Interviewer: The target is a DNA-binding protein, or possibly one domain of it: MRPKITISIPEPYLPLDEYCRRTGTKMGTARRLIEYGKLPIKPKGDQKKGLVEVNMVALTIRALSGYEVSLEA

The starting design is a 79-residue minibinder: SDYDVTIYIFFMKDGTVRVEVEILDLKTGKVRTERISYLLSKYKGMKVSYDEKTNILEISLIDFDGNVRRYLINLDEDQ

The predicted pose of the binder on its target:
Amino acid sequence: MRPKITISIPEPYLPLDEYCRRTGTKMGTARRLIEYGKLPIKPKGDQKKGLVEVNMVALTIRALSGYEVSLEA
Amino acid sequence: SDYDVTIYIFFMKDGTVRVEVEILDLKTGKVRTERISYLLSKYKGMKVSYDEKTNILEISLIDFDGNVRRYLINLDEDQ
């Protein structure tokens, strides 16, 4: 019998500078990853400039496959 | 289902990914937690699969090169 599986991501977004700090990634490298679609970012809503945030949910979901899971962020 | 599973993913300030797998046994009400650690710099995602024949949950952590680190968790407590 299949279990109920929930994936919970309590910190769904990381500011880009914080992502770089935690990973040791240079800012220029991280911006290239974003440009090439390898590092997803939070949609900016009604603001086009300013804070860039890495979307940790989108990063995680990109790798999910074939199994019915609930997602909470 | 005899279990509810919650997989928490924490992105730690020290640059690690902590995956905490909380397993609720619905028959007993008991909860246990399995813990996995991984490098955030390598983290591209996580894949979850389950084998009904063995009652084993597989958690795969995937890096930017496509390499997979697999963790196997038997949902039955008494193994």

Where do they meet?

Designer: The binder's first strand pairs with the target's backbone at Lys4, Thr6 and Ser8. Binder Phe11 and the loop carrying Leu40 and Tyr43 meet the target's helices around Arg22, Thr23, Met56 and Thr60. All structures and binding changes here are computed, and none is confirmed by measurement.

Interviewer: Each mutant is compared with the parent, the best design so far. What does I9P do?

Designer: It ranks about level, so the parent stays. Proline still touches target Ile9 but leaves target Ile7 and, lacking an amide hydrogen, loses the backbone bond to Ser8. Surprisingly, no cost shows.

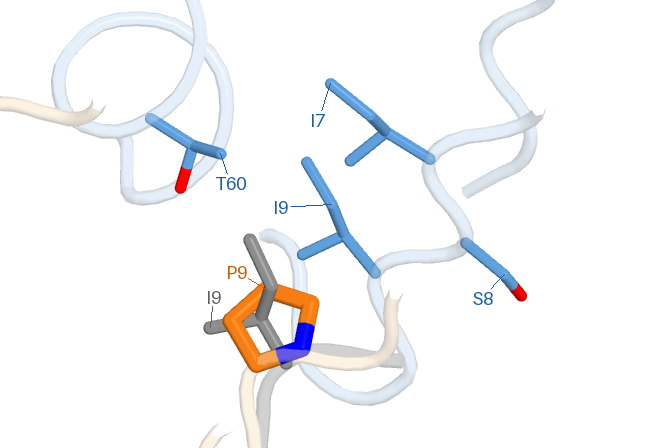
I9P beside target Ile7, Ser8 and Ile9, with the old side chain gray, the new one orange and target residues blue. Here and below, any dashes link polar atoms that lie close in one sampled model; the text goes by what most predictions agree on, which may be fewer bonds.

Interviewer: And I9A with L40F?

Designer: That mutant scores below the parent. Alanine keeps the strand pairing but no longer reaches target Ile7 or Ile9. Binder Phe40 only grazes target Thr23, where leucine lay against both Arg22 and Thr23. Either swap could be responsible.

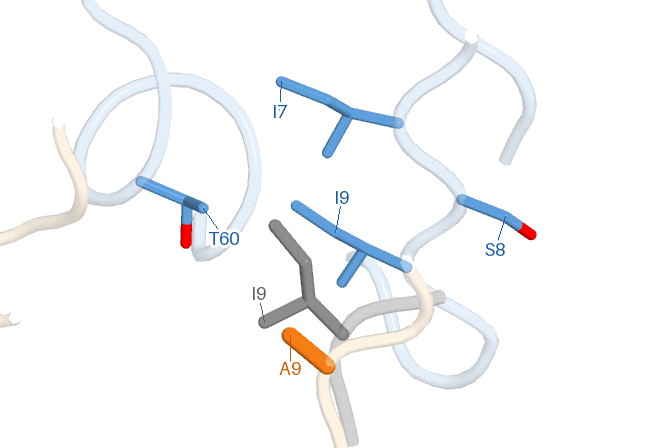
I9A with target Ile7, Ser8, Ile9 and Thr60.

Interviewer: What about I62H, in the fifth strand?

Designer: Predicted binding is essentially unchanged. Isoleucine only brushes target Ala63 and histidine finds no lasting partner, so the position seems peripheral.

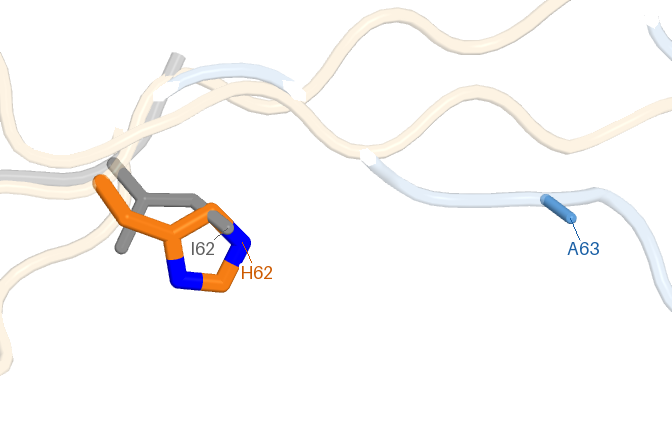
I62H near target Ala63.

Interviewer: How does F11S fare?

Designer: It is expected to be a weaker binder. Serine adds a hydrogen bond to target Arg22 but gives up the ring's packing against target Ile9 and Met56. A polar bond apparently cannot replace that hydrophobic cover.

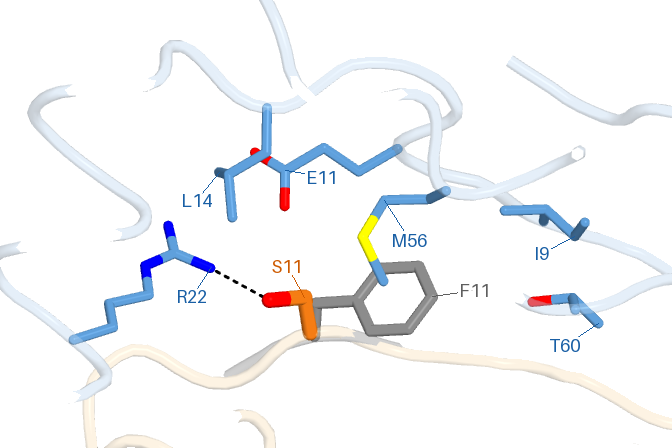
F11S among target Ile9, Arg22 and Met56.

Interviewer: And Y8H, on the same strand?

Designer: It scores much like the parent. Histidine rests on target Ser8 as tyrosine does, so either ring seems to serve.

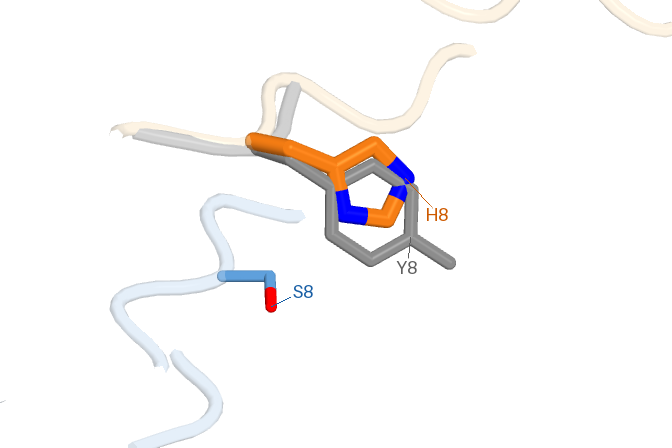
Y8H beside target Ser8.

Interviewer: What happens with V5E and I7T?

Designer: They are predicted to destabilize the complex severely, and no reliable bound arrangement emerges. In the parent, these positions pair with the backbone of target Lys4, Thr6 and Ser8. Polar side chains may sit poorly near target Ile5 and Ile7, though the swaps' effects cannot be separated.

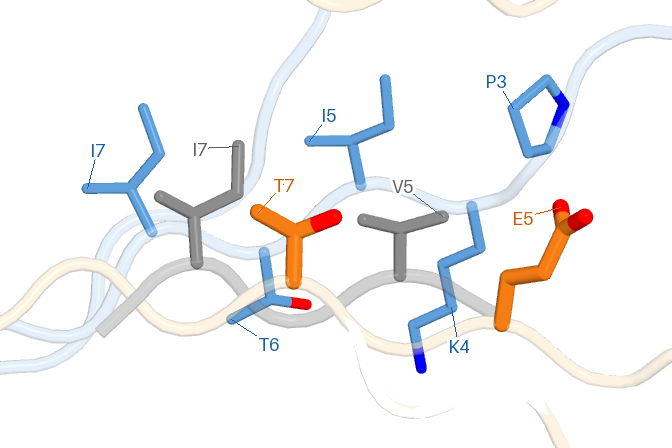
V5E and I7T laid onto the parent's pose, along target Pro3 through Ile7.

Interviewer: And V5Y alone?

Designer: It ranks far lower. Tyrosine keeps the pairing and adds packing against target Pro3 and Ile5, but binder Tyr43 loses target Leu59 and Thr60. Bulk here may shift the binder away from its helical contacts.

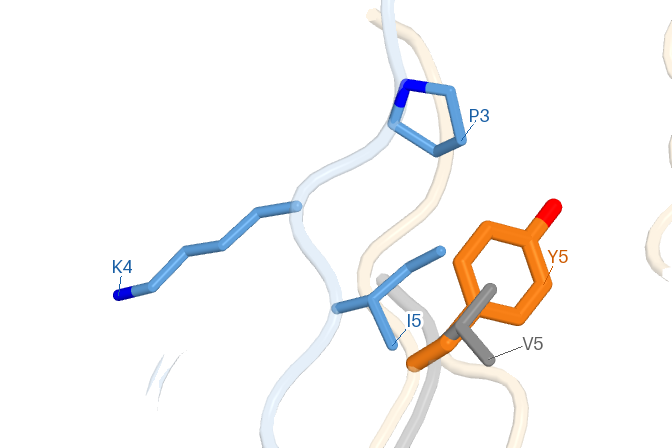
V5Y with target Pro3, Lys4 and Ile5.

Interviewer: What about V5I with F11L?

Designer: The pair scores far below the parent. Binder Ile5 also adds contact with target Pro3 and Ile5. Leu11 lies against target Arg22 and Thr23 instead of Ile9 and Met56, while binder Leu40 loses its hold on Arg22 and Thr23. The leucines may compete, but neither swap is isolated.

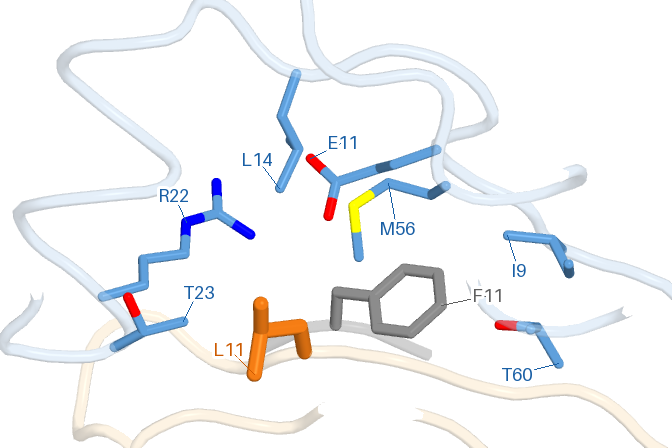
F11L among target Ile9, Arg22, Thr23 and Met56.

Interviewer: And Y8I with L40F?

Designer: This mutant is predicted to stabilize the complex and becomes the parent. Binder Ile8 touches target Pro10 as well as Ser8. Phe40 keeps leucine's contacts and extends to target Leu14, Tyr19 and Met56, a hydrophobic patch suited to an aromatic ring. Alongside I9A, however, the same ring misses that patch, so its fit seems to depend on context, and the credit belongs to the pair.

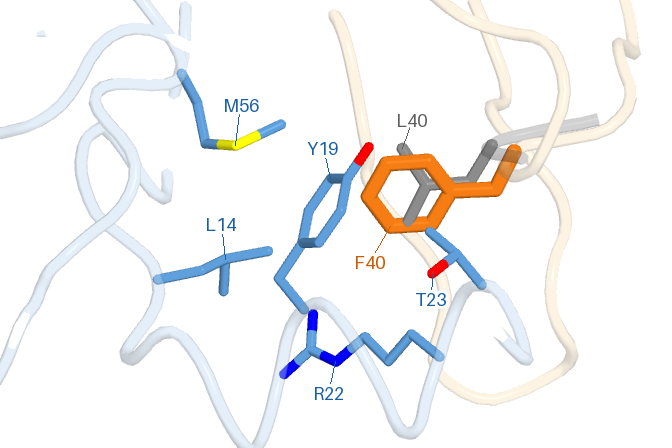
L40F among target Leu14, Tyr19, Arg22, Thr23 and Met56.

Interviewer: What do D4W and M12W do, near opposite ends of the first strand?

Designer: Together they rank far lower. Binder Trp4 keeps aspartate's contact with target Lys4, without the complementary charge, and hydrogen-bonds to Thr6. Trp12, like methionine, hardly reaches target Arg22. Meanwhile binder Phe40 loses target Leu14, Tyr19 and Arg22, which may outweigh the new bond.

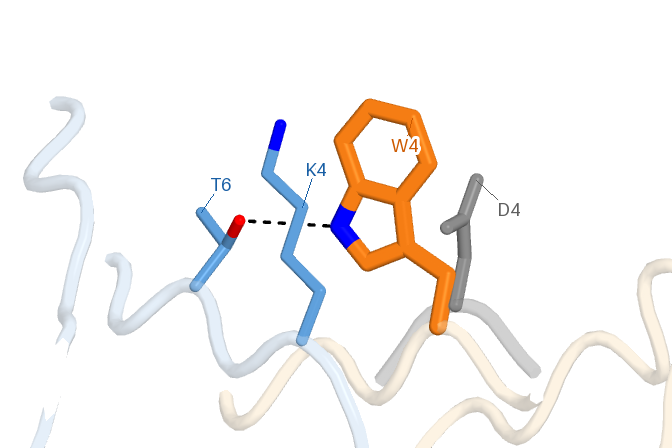
D4W beside target Lys4 and Thr6.

Interviewer: How about K47E, in the fourth strand?

Designer: A much weaker binder is expected. Both side chains only skim target Ala63, with glutamate also brushing Leu64, yet binder Phe40 again loses much of its patch. The charge reversal may act indirectly on the pose.

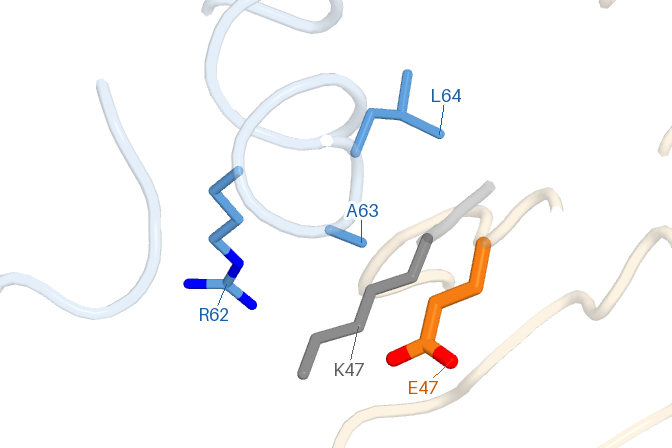
K47E near target Arg62, Ala63 and Leu64.

Interviewer: And K44A, on that strand too?

Designer: It scores above the parent and is carried forward. Binder Lys44 presses against target Arg62, putting positive charges together. Alanine makes only glancing contact with target Leu59 and Arg62, so relief of repulsion is the likely benefit. Binder Val48 also gains contact with target Ile5.

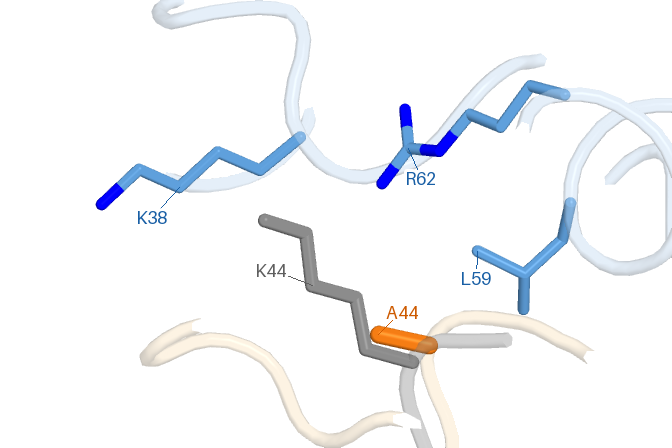
K44A with target Lys38, Leu59 and Arg62.

Interviewer: What does M12G do?

Designer: It is predicted to destabilize the complex greatly. The contacts don't explain this, since both residues scarcely meet target Arg22. Glycine's flexibility might loosen the first strand.

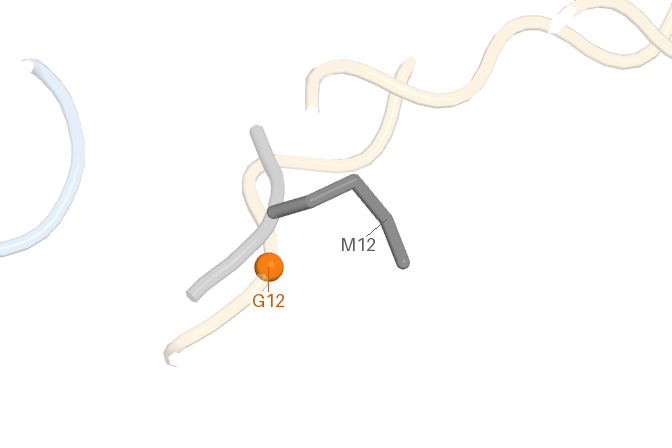
M12G, with no target residue close enough to draw.

Interviewer: And V31I, in the third strand?

Designer: It ranks far below the parent. Neither residue has a steady partner on the target, but binder Phe40 loses target Leu14, Tyr19 and Arg22. How an added methyl group would cause that is unclear.

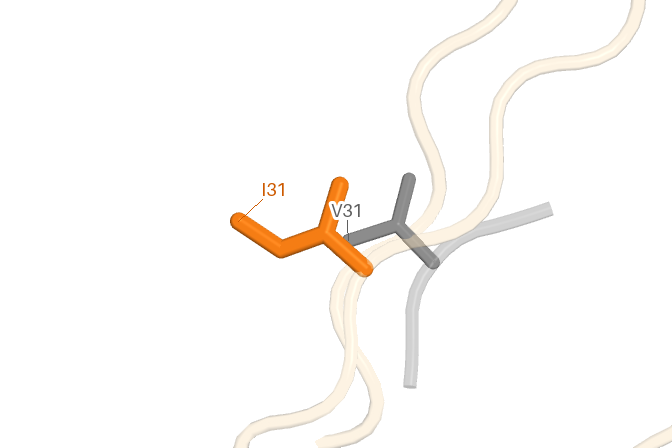
V31I, with no target residue within drawing range.

Interviewer: What about D14L with S49F?

Designer: The ranking hardly moves, and the parent stays. Neither original residue steadily touches the target. Leu14, in a binder loop, now grazes target Arg22, and fourth-strand Phe49 meets target Tyr67, without evident benefit.

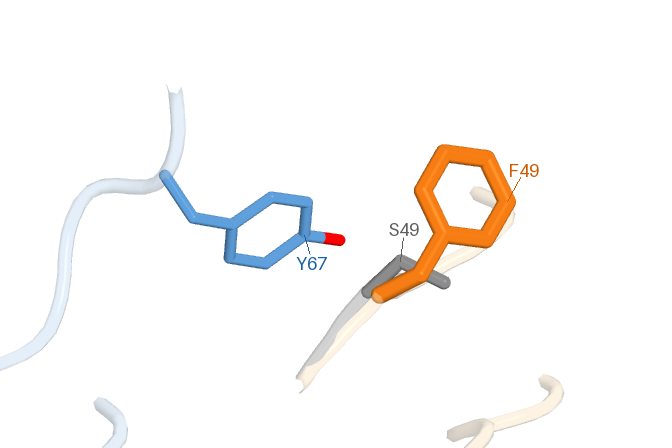
S49F beside target Tyr67.

Interviewer: How does K47R fare?

Designer: It is expected to be a far weaker binder, despite keeping the charge. In this parent lysine rests against target Ala63, whereas arginine only skims Ala63 and Leu64. Binder Phe40 also slips from target Leu14, Tyr19 and Arg22.

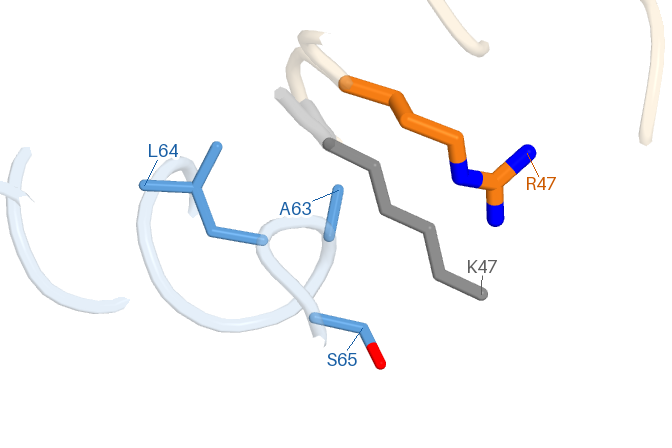
K47R near target Ala63, Leu64 and Ser65.

Interviewer: And M12Y?

Designer: It scores far lower. Tyrosine, like methionine, scarcely reaches target Arg22, but binder Lys13 loses that arginine and Phe40 loses target Leu14 and Tyr19. Since glycine also fares badly, methionine may support the binder's local shape.

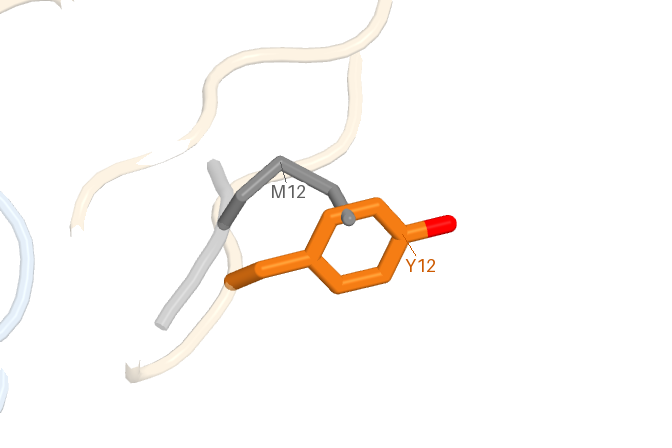
M12Y, with no target residue near enough to show.

Interviewer: What about Y43F with K47R?

Designer: They rank about even with the parent, which is kept. Binder Phe43 retains the packing against target Leu59 and Thr60 without tyrosine's hydrogen bond, and Arg47 now settles against target Ala63. Y43F seems to offset the cost of K47R alone, though the contacts don't establish how.

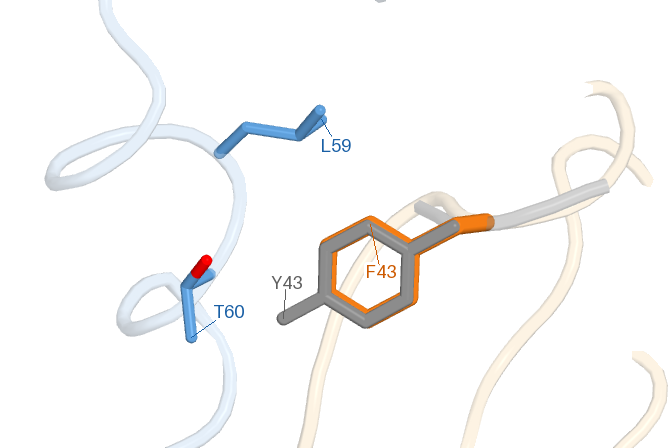
Y43F beside target Leu59 and Thr60.

Interviewer: Which design is best overall?

Designer: The one carrying Y8I, L40F and K44A, which ranks far above the start and has a confidently predicted interface: SDYDVTIIIFFMKDGTVRVEVEILDLKTGKVRTERISYLFSKYAGMKVSYDEKTNILEISLIDFDGNVRRYLINLDEDQ

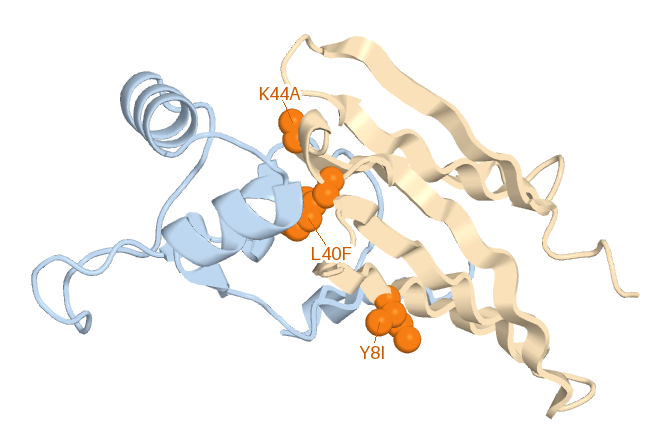
The whole final complex, with the target pale blue, the binder pale orange and the side chains changed by Y8I, L40F and K44A as orange spheres.

Interviewer: So what does this target want from a binder?

Designer: The predictions favor a strand paired with target Lys4, Thr6 and Ser8, with compact valine at binder position 5 and isoleucine at 7. Against the helices, they favor binder Phe11 on target Met56, an aromatic ring at 43 on target Leu59 and Thr60, and Phe40 reaching target Leu14 and Tyr19, in company with binder Ile8. Position 44 does better small and neutral than positive beside target Arg62.

They disfavor polar residues at binder positions 5 and 7 together, bulk at 5, and loss of the ring at 11. They also favor keeping binder Met12, Val31 and Lys47, where single swaps are costly despite little or no contact with the target.